# Binder interface design against cellular retinoic acid-binding protein 2

The target was cellular retinoic acid-binding protein 2 from Bos taurus.

Target sequence: MPNFSGNWKIIRSENFEDLLKVLGVNVMLRKIAVAAASKPAVEIKQEGDTFYIKTSTTVRTTEINFKIGEEFEEQTVDGRPCKSLVKWESENKMVCEQRLLKGEGPKTSWTRELTNDGELILTMTADDIVCTRVYVRE

Starting minibinder sequence: EESIKELIKRIQKLLKSGGGMSEKDIRFLIRILKSLVKALRKGKNREEVKEVLKVFLKVLKEAKSN

A model of the two together, with the target as the first chain:
């Protein structure tokens, strides 16, 4: 049984700026956002299917609480309120589908996966662009 | 080398002038700047904050030049 609990530090990030571009963030704001969110730290507490996830950068902290199979509110990566629903794709991978509370925009989702070698992989998807961030336990 | 206080002052000046930026963009940038200042008050990650401030200033200067 995989357990996502721990304090995780980022070791790799791919396509974050491209993700923001497809979400309509202009080039000025993308460059600043990339710098401001370059070194997130993640704290996860898991009890069964119940999760707490805290993501911290130098300038911002976000927290979500959810249970697998139960809708909850959060924000898309570009900050728009949404309803999220997380399901297990496999024993070691969860997938979150999102729908906007208001308005329209690219379809967004995220995944979190534990690898056999102890890495946490976050993907964030907007339409066909996938941003990948990889973490290791501290 | 330019100090963190000097970087903040220059960023504030450029945001006040507004040149080439929408009101929505200016509000977002002010929110980011406030967060950076808050992080400095907590004494965390000073070098990371300085790096973000340098990028912030560079981007604003390029926007004004367009």
């Amino acid at each position: 049984m995989p357990n996502f609990s721990g304090n995780w530090k980022i070791i790799r990030s791919e396509n974050f700026e491209d993700l923001l571009k497809v979400l309509g963030v202009n080039v000025m704001l993308r460059k600043i956002a990339v710098a401001a969110a370059s070194k997130p730290a993640v704290e996860i507490k898991q009890e069964g299917d119940t999760f707490y996830i805290k993501t911290s950068t130098t300038v911002r902290t976000t927290e979500i609480n959810f249970k697998i199979g139960e809708e909850f509110e959060e924000q898309t990566v570009d900050g728009r309120p949404c309803k999220s629903l997380v399901k297990w794709e496999s024993e070691n991978k969860m997938v979150c589908e999102q729908r906007l509370l208001k308005g329209e925009g690219p379809k967004t989702s995220w995944t979190r996966e534990l690898t056999n070698d102890g890495e946490l992989i976050l993907t964030m998807t907007a339409d066909d662009i996938v941003c990948t961030r990889v973490y290791v336990r501290e | 080398e330019e100090s963190i206080k000097e970087l903040i002052k220059r960023i504030q000046k450029l945001l006040k002038s507004g040149g080439g930026m929408s009101e929505k963009d200016i509000r977002f940038l002010i929110r980011i700047l406030k967060s950076l200042v808050k992080a400095l008050r907590k004494g965390k990650n000073r070098e990371e904050v300085k790096e973000v401030l340098k990028v912030f200033l560079k981007v604003l200067k390029e926007a004004k030049s367009n």

All structures and binding outcomes described here were predicted by computation, and none was measured.

## The binder's second and third helices

The first step, N45D, changed a binder loop residue that only grazed target Thr58. When it was introduced into the starting design, predicted binding held roughly steady. Asp45 made no lasting contact with the target, suggesting that this position mattered little. The starting sequence remained the working design.

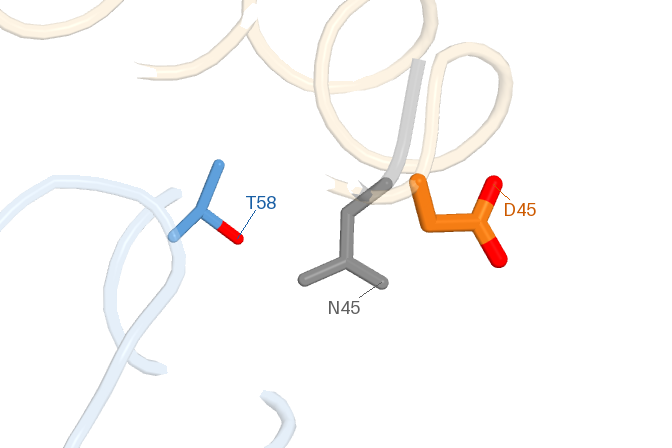
Close-up of N45D near target Thr58, with the old side chain in gray, the new one in orange and the target in blue. Here and below, any dashes link polar atoms that lie close in one sampled model; a bond that most other predictions lack is treated as absent in the text.

F28L+L29V shortened neighboring side chains in binder helix 2, where Phe28 had packed against target Leu29, and the binder's own Leu29 against target Met28 and Leu29. Carrying both, the binder was predicted to bind far worse than the working design. No reliable pose emerged, and the pair was dropped. Trimming both residues without compensation may have left this hydrophobic patch poorly covered.

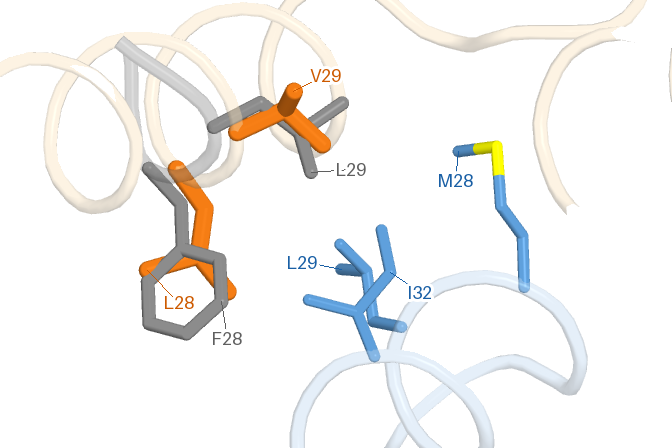
Close-up of F28L+L29V with target Met28, Leu29 and Ile32.

L36F placed an aromatic ring in helix 2 where binder Leu36 had rested on target Val59. The mutation severely compromised predicted affinity and was not kept. The complex could not be modelled with confidence, but because this mutation came alone, it seemed likely that a broad, rigid ring fitted poorly beside that target loop.

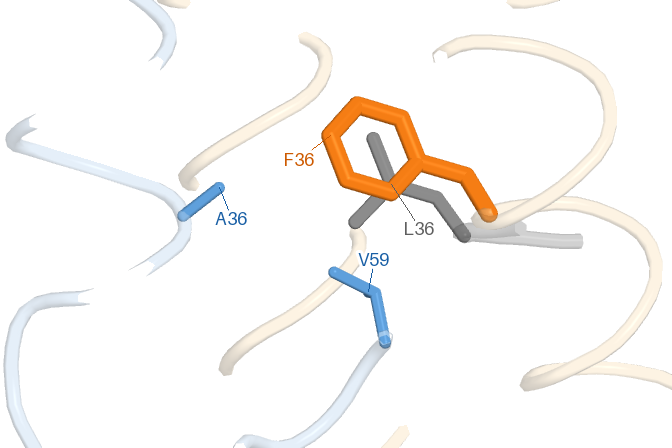
Close-up of L36F with target Ala36 and Val59.

S35M+E48T+V49D+V52W spanned both helices. Binder Ser35 had lain against target Val59, Glu48 had brushed target Lys39 and Thr58, Val49 had packed on target Thr58, and Val52 on target Ala35 and Ala36. The predicted effect on binding was strongly detrimental, and the set was discarded. No dependable pose was found. Tryptophan could have crowded the close approach to the alanines, or aspartate could have been costly to bury, but the causes were inseparable.

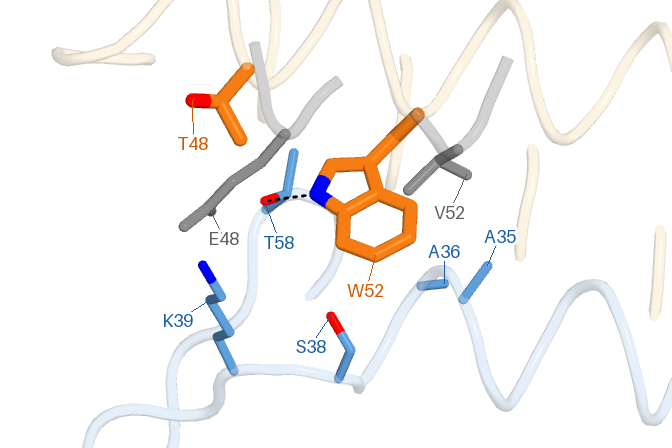
Close-up of E48T and V52W with target Ala35, Ala36, Ser38, Lys39 and Thr58.

E48H+L60V altered opposite ends of binder helix 3, where Glu48 had made glancing contact with target Lys39 and Thr58, and Leu60 with target Met28. When the pair was introduced, predicted binding improved greatly, and this became the working design. His48 formed a hydrogen bond to the backbone of target Ala36 and packed against target Lys39. Val60 had no steady contact, while binder Val55 gained one with target Lys31. An imidazole can donate a hydrogen bond while lying flat against a lysine's aliphatic stem, which made His48 the more plausible contributor, although neither mutation was tested alone.

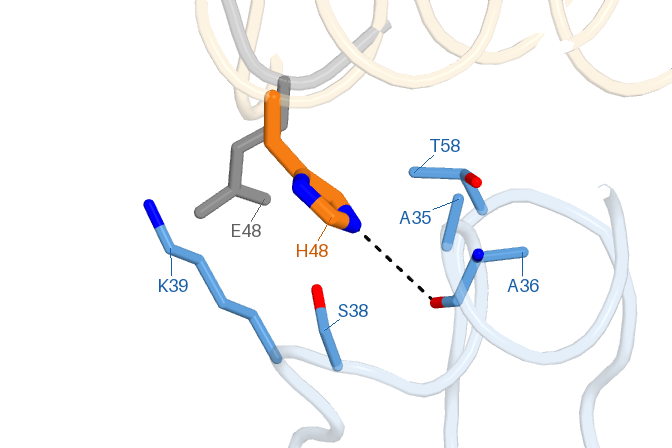
Close-up of E48H with target Ala35, Ala36, Ser38, Lys39 and Thr58.

## The patches around target Met28 and Lys39

M21F+E51K replaced binder Met21, a loop residue packed on target Met28, and Glu51, a helix 3 residue at the fringe of target Lys39. With these mutations, the binder was expected to bind much less well, so they were left behind. Phe21 still met target Met28, but Lys51 made no steady contact. Binder Leu36 and His48 gained packing and a hydrogen bond, respectively, with target Thr58. Meanwhile, binder His48 lost its packing on target Lys39, Val49 on target Thr58, and Val55 on target Lys31. Helix 3 had apparently shifted, perhaps because the new lysine repelled target Lys39.

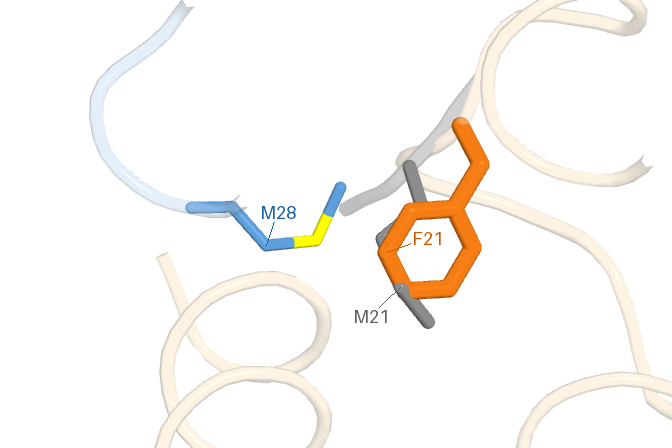
Close-up of M21F with target Met28.

D25N removed the charge from binder Asp25 in helix 2, which had hydrogen-bonded to target Asn26 and packed on target Met28. The mutation compromised predicted affinity and was set aside. Asn25 kept the packing but lost the hydrogen bond. The amide was probably a poorer acceptor than the carboxylate, and it offered no extra hydrophobic surface in return.

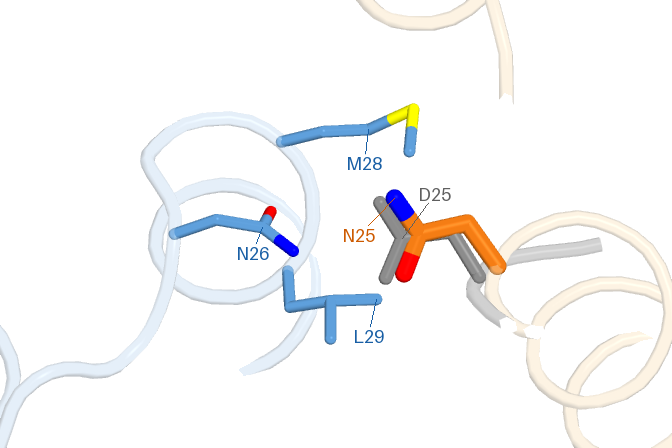
Close-up of D25N with target Asn26, Met28 and Leu29.

D25N+F28W+I32Y+F56A combined that substitution at the target Asn26 contact with changes to binder Phe28, which had covered target Leu29, and binder Ile32 and Phe56, which had both met target Ile32. The computed effect on binding was highly detrimental, and Asp25 and the other residues were retained. The model gave no trustworthy pose. Enlarging the helix 2 residues while removing a ring from helix 3 may have spoiled the fit around the target helix.

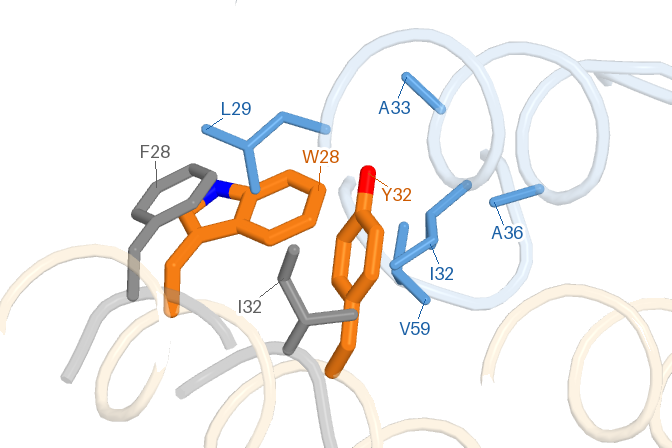
Close-up of F28W and I32Y with target Leu29, Ile32, Ala33, Ala36 and Val59.

H48R+V60A revisited the ends of helix 3. Binder His48 had engaged the target's Ala36 backbone and Lys39 side chain, whereas Val60 had lacked a stable partner. When these mutations entered the working design, predicted binding declined sharply, and they were rejected. No convincing pose remained to inspect. A long, positively charged arginine might have been unwelcome beside target Lys39, though a contribution from V60A could not be excluded.

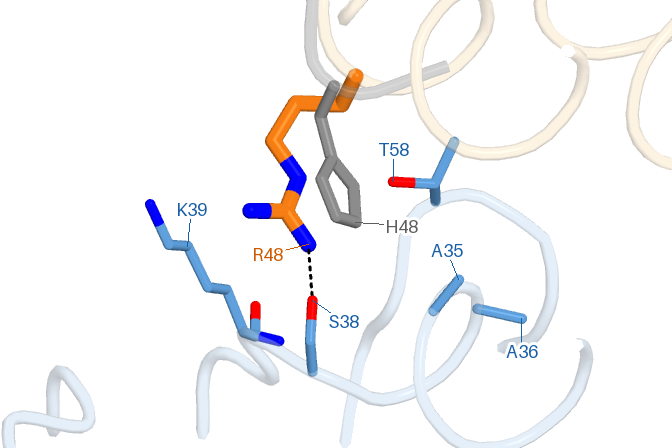
Close-up of H48R with target Ala35, Ala36, Ser38, Lys39 and Thr58.

## Binder position 36 and the target's Thr58–Val59 loop

L36N put a polar amide where binder Leu36 had packed on target Val59. Carrying it, the binder was predicted to bind far worse, and leucine stayed. Asn36 formed a hydrogen bond to target Thr58, but the Val59 contact disappeared, as did the packing of binder Val49 on target Thr58. The new bond apparently could not repay the loss of nonpolar contact.

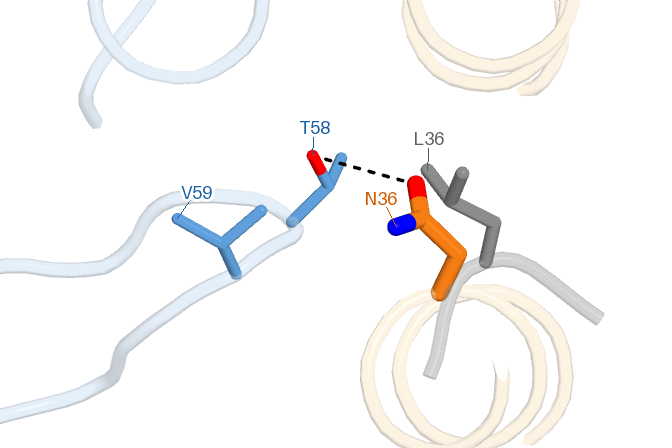
Close-up of L36N with target Thr58 and Val59.

L36I+E51K exchanged the same leucine, the partner of target Val59, for its isomer and again reversed the charge of binder Glu51, at the edge of target Lys39. The mutations greatly weakened predicted affinity and were not adopted. Ile36 packed on target Thr58 instead of Val59, and Lys51 again found no steady partner. Binder Val52 gained contact with target Thr58, while Asp25 lost its packing on target Met28. Position 36 may have required leucine's particular shape, but E51K had also accompanied an earlier decline and could have been responsible.

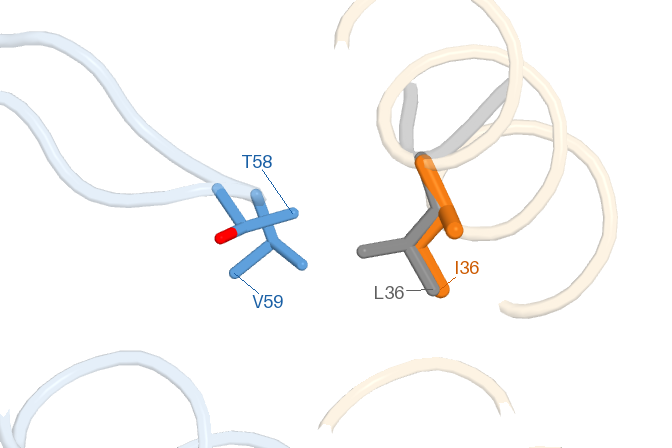
Close-up of L36I with target Thr58 and Val59.

## The target surface from Asn26 to Lys39

In K16A+D25L+K44E+F56L, binder Lys16 in helix 1 and Lys44 in a loop had made no steady target contact. Binder Asp25 had engaged target Asn26 and Met28, and Phe56 had packed on target Ile32. The predicted effect on binding was very unfavorable, and the working design was unchanged. Ala16 and Glu44 stayed clear of the target, and Leu56 still reached target Ile32. Leu25 merely skimmed target Leu29, and binder Met21 and Leu29 both lost target Met28. In this combination, the hydrogen bond seemed to have been surrendered while the surrounding packing also loosened.

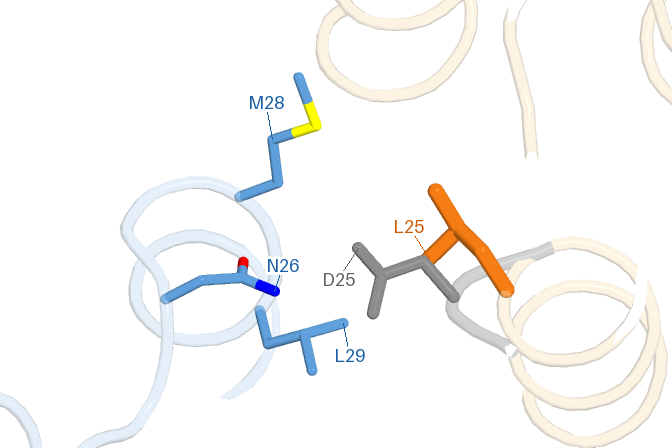
Close-up of D25L with target Asn26, Met28 and Leu29.

V59A shortened binder Val59 in helix 3, which had packed against target Met28, Lys31 and Ile32. When it was introduced, modelled binding improved, and the variant became the working design. Ala59 still touched target Met28 and Ile32 but no longer reached Lys31. The contacts alone did not explain the gain. Alanine may have eased crowding between the helices, and it also favors helix formation more than valine does.

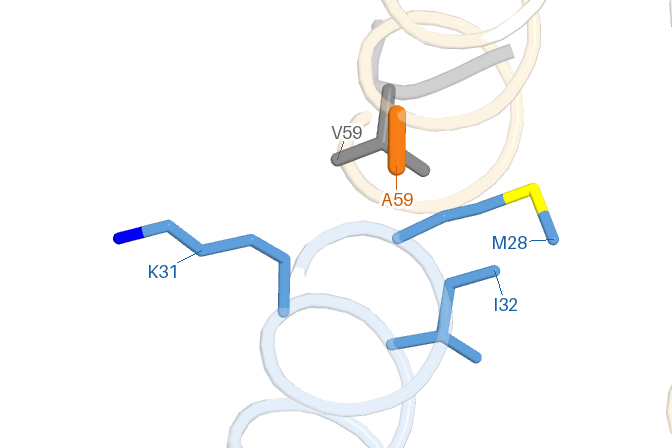
Close-up of V59A with target Met28, Lys31 and Ile32.

L29G+L40Y changed helix 2 at binder Leu29, which had packed on target Met28 and Leu29, and at Leu40, which had no regular target contact. Bearing this pair, the binder was predicted to bind worse, and neither mutation was kept at this step. Gly29 and Tyr40 made no steady contacts. Binder Ile32 picked up target Ile32, while binder Ala59 lost it. Removing the leucine may have left a hydrophobic gap that nothing filled, although the tyrosine's influence was unknown.

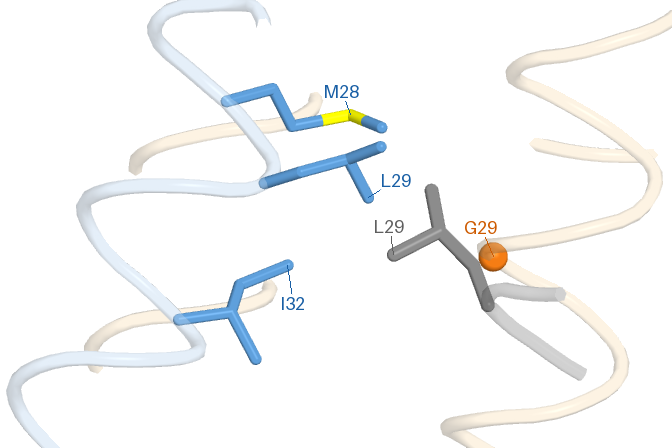
Close-up of L29G with target Met28, Leu29 and Ile32.

I4A+D25L+F28I+L29G involved binder Ile4, in helix 1 away from the target, and a cluster in helix 2. There, Asp25 had hydrogen-bonded to target Asn26, Phe28 had packed on target Leu29, and Leu29 on target Met28 and Leu29. The mutations boosted predicted affinity, and all were carried into the working design. Leu25 now packed against target Asn26, Met28 and Leu29. Ile28 kept the contact with target Leu29, Gly29 grazed target Met28, and Ala4 remained outside the interface. Binder Leu36 and Ala39 gained packing on target Thr58, and His48 hydrogen-bonded to the target Ala36 backbone, though Ala59 lost target Ile32.

D25L and L29G had each appeared in a less favorable combination. Positions 25 and 29 lie a helical turn apart, so glycine may have cleared room for Leu25 to take over the hydrophobic patch. This remained an inference, since F28I and I4A came with them.

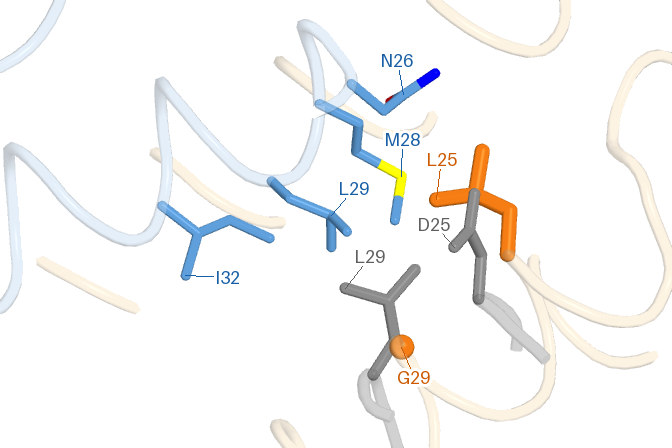
Close-up of D25L and L29G with target Asn26, Met28, Leu29 and Ile32.

M21F+I28T+H48F+V55W reached across the interface. Binder Met21 had contacted target Met28, Ile28 had met target Leu29, and Val55 had lain on target Lys31 and Ala35. Binder His48 had packed on target Ala36 and Lys39 while bonding to the Ala36 backbone. The expected effect on binding was severely detrimental, and the set was abandoned. No credible pose was obtained. Phenylalanine could not supply histidine's hydrogen bond, threonine offered less nonpolar surface, and tryptophan added bulk, any of which might have mattered.

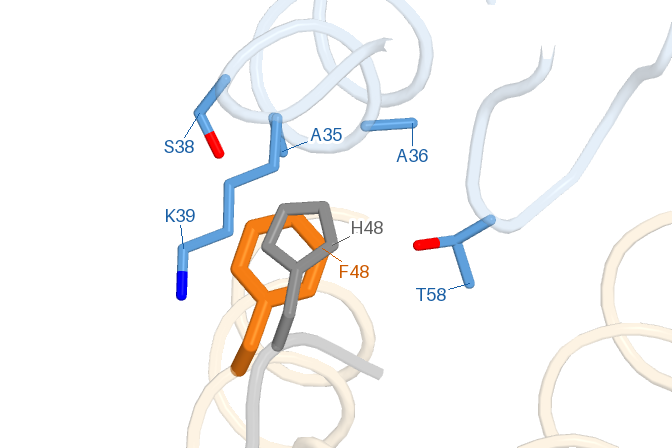
Close-up of H48F with target Ala35, Ala36, Ser38, Lys39 and Thr58.

L25W+F56Y enlarged binder Leu25, which had covered target Asn26, Met28 and Leu29, and added a hydroxyl to Phe56, which had packed on target Ile32. When both were introduced, predicted binding declined, and the working design stood. Trp25 retained target Asn26 and Leu29 but missed Met28, while Tyr56 still met target Ile32. Binder His48 lost both its hydrogen bond and its packing with target Ala36. That distant loss suggested that the added bulk had tilted the binder.

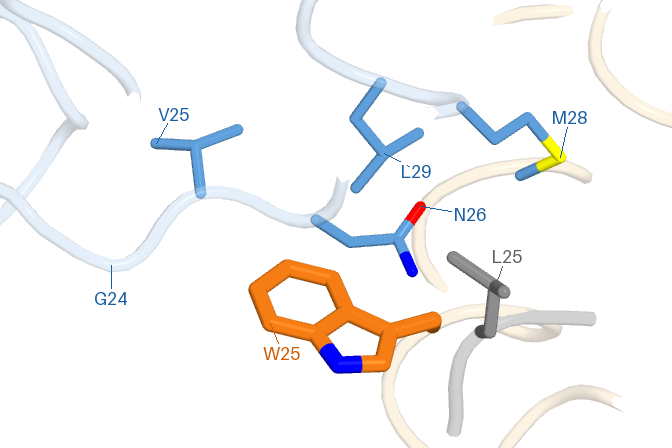
Close-up of L25W with target Gly24, Val25, Asn26, Met28 and Leu29.

## What this target wants from a binder

The best design overall carried I4A+D25L+F28I+L29G+E48H+V59A+L60V. It had a confidently modelled interface and was predicted to bind far better than the starting design.

Final sequence: EESAKELIKRIQKLLKSGGGMSEKLIRIGIRILKSLVKALRKGKNREHVKEVLKVFLKAVKEAKSN

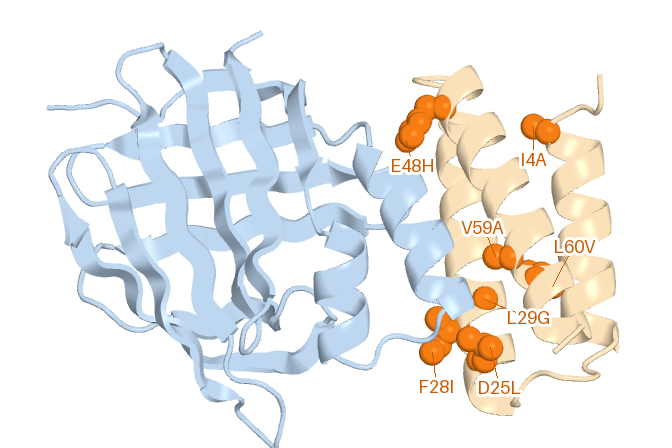
The whole final complex, with the target in pale blue, the binder in pale orange and the side chains that differ from the start as orange spheres.

The predictions favored close, mostly nonpolar packing along the target helix. Target Met28 was surrounded by binder Met21, Leu25, Ala59, Val60 and Ala63, and target Leu29 was covered by binder Leu25 and Ile28. Binder Ile32 and Phe56 met target Ile32, while the compact Val52 and Val55 lay along target Lys31, Ala35 and Ala36. Alanine was preferred to valine at binder position 59. Position 25 suited either an aspartate bonded to target Asn26 or, in the best design, a leucine accompanied by Ile28 and Gly29.

At the target's Thr58–Val59 loop, the predictions favored leucine at binder position 36, supported by Ile32, Ser35, Ala39 and Val49. Nearby, they favored histidine at binder position 48, where it could bond to the target Ala36 backbone and lie against target Lys39.

The clearest substitutions to avoid, each predicted to weaken binding on its own, were phenylalanine or asparagine at binder position 36 and asparagine at position 25. Evidence from combined mutations also argued, less firmly, against positive charge at binder positions 48 and 51, tryptophan or tyrosine in the closely packed sites, and removing a hydrophobic side chain without a neighbor to take its place.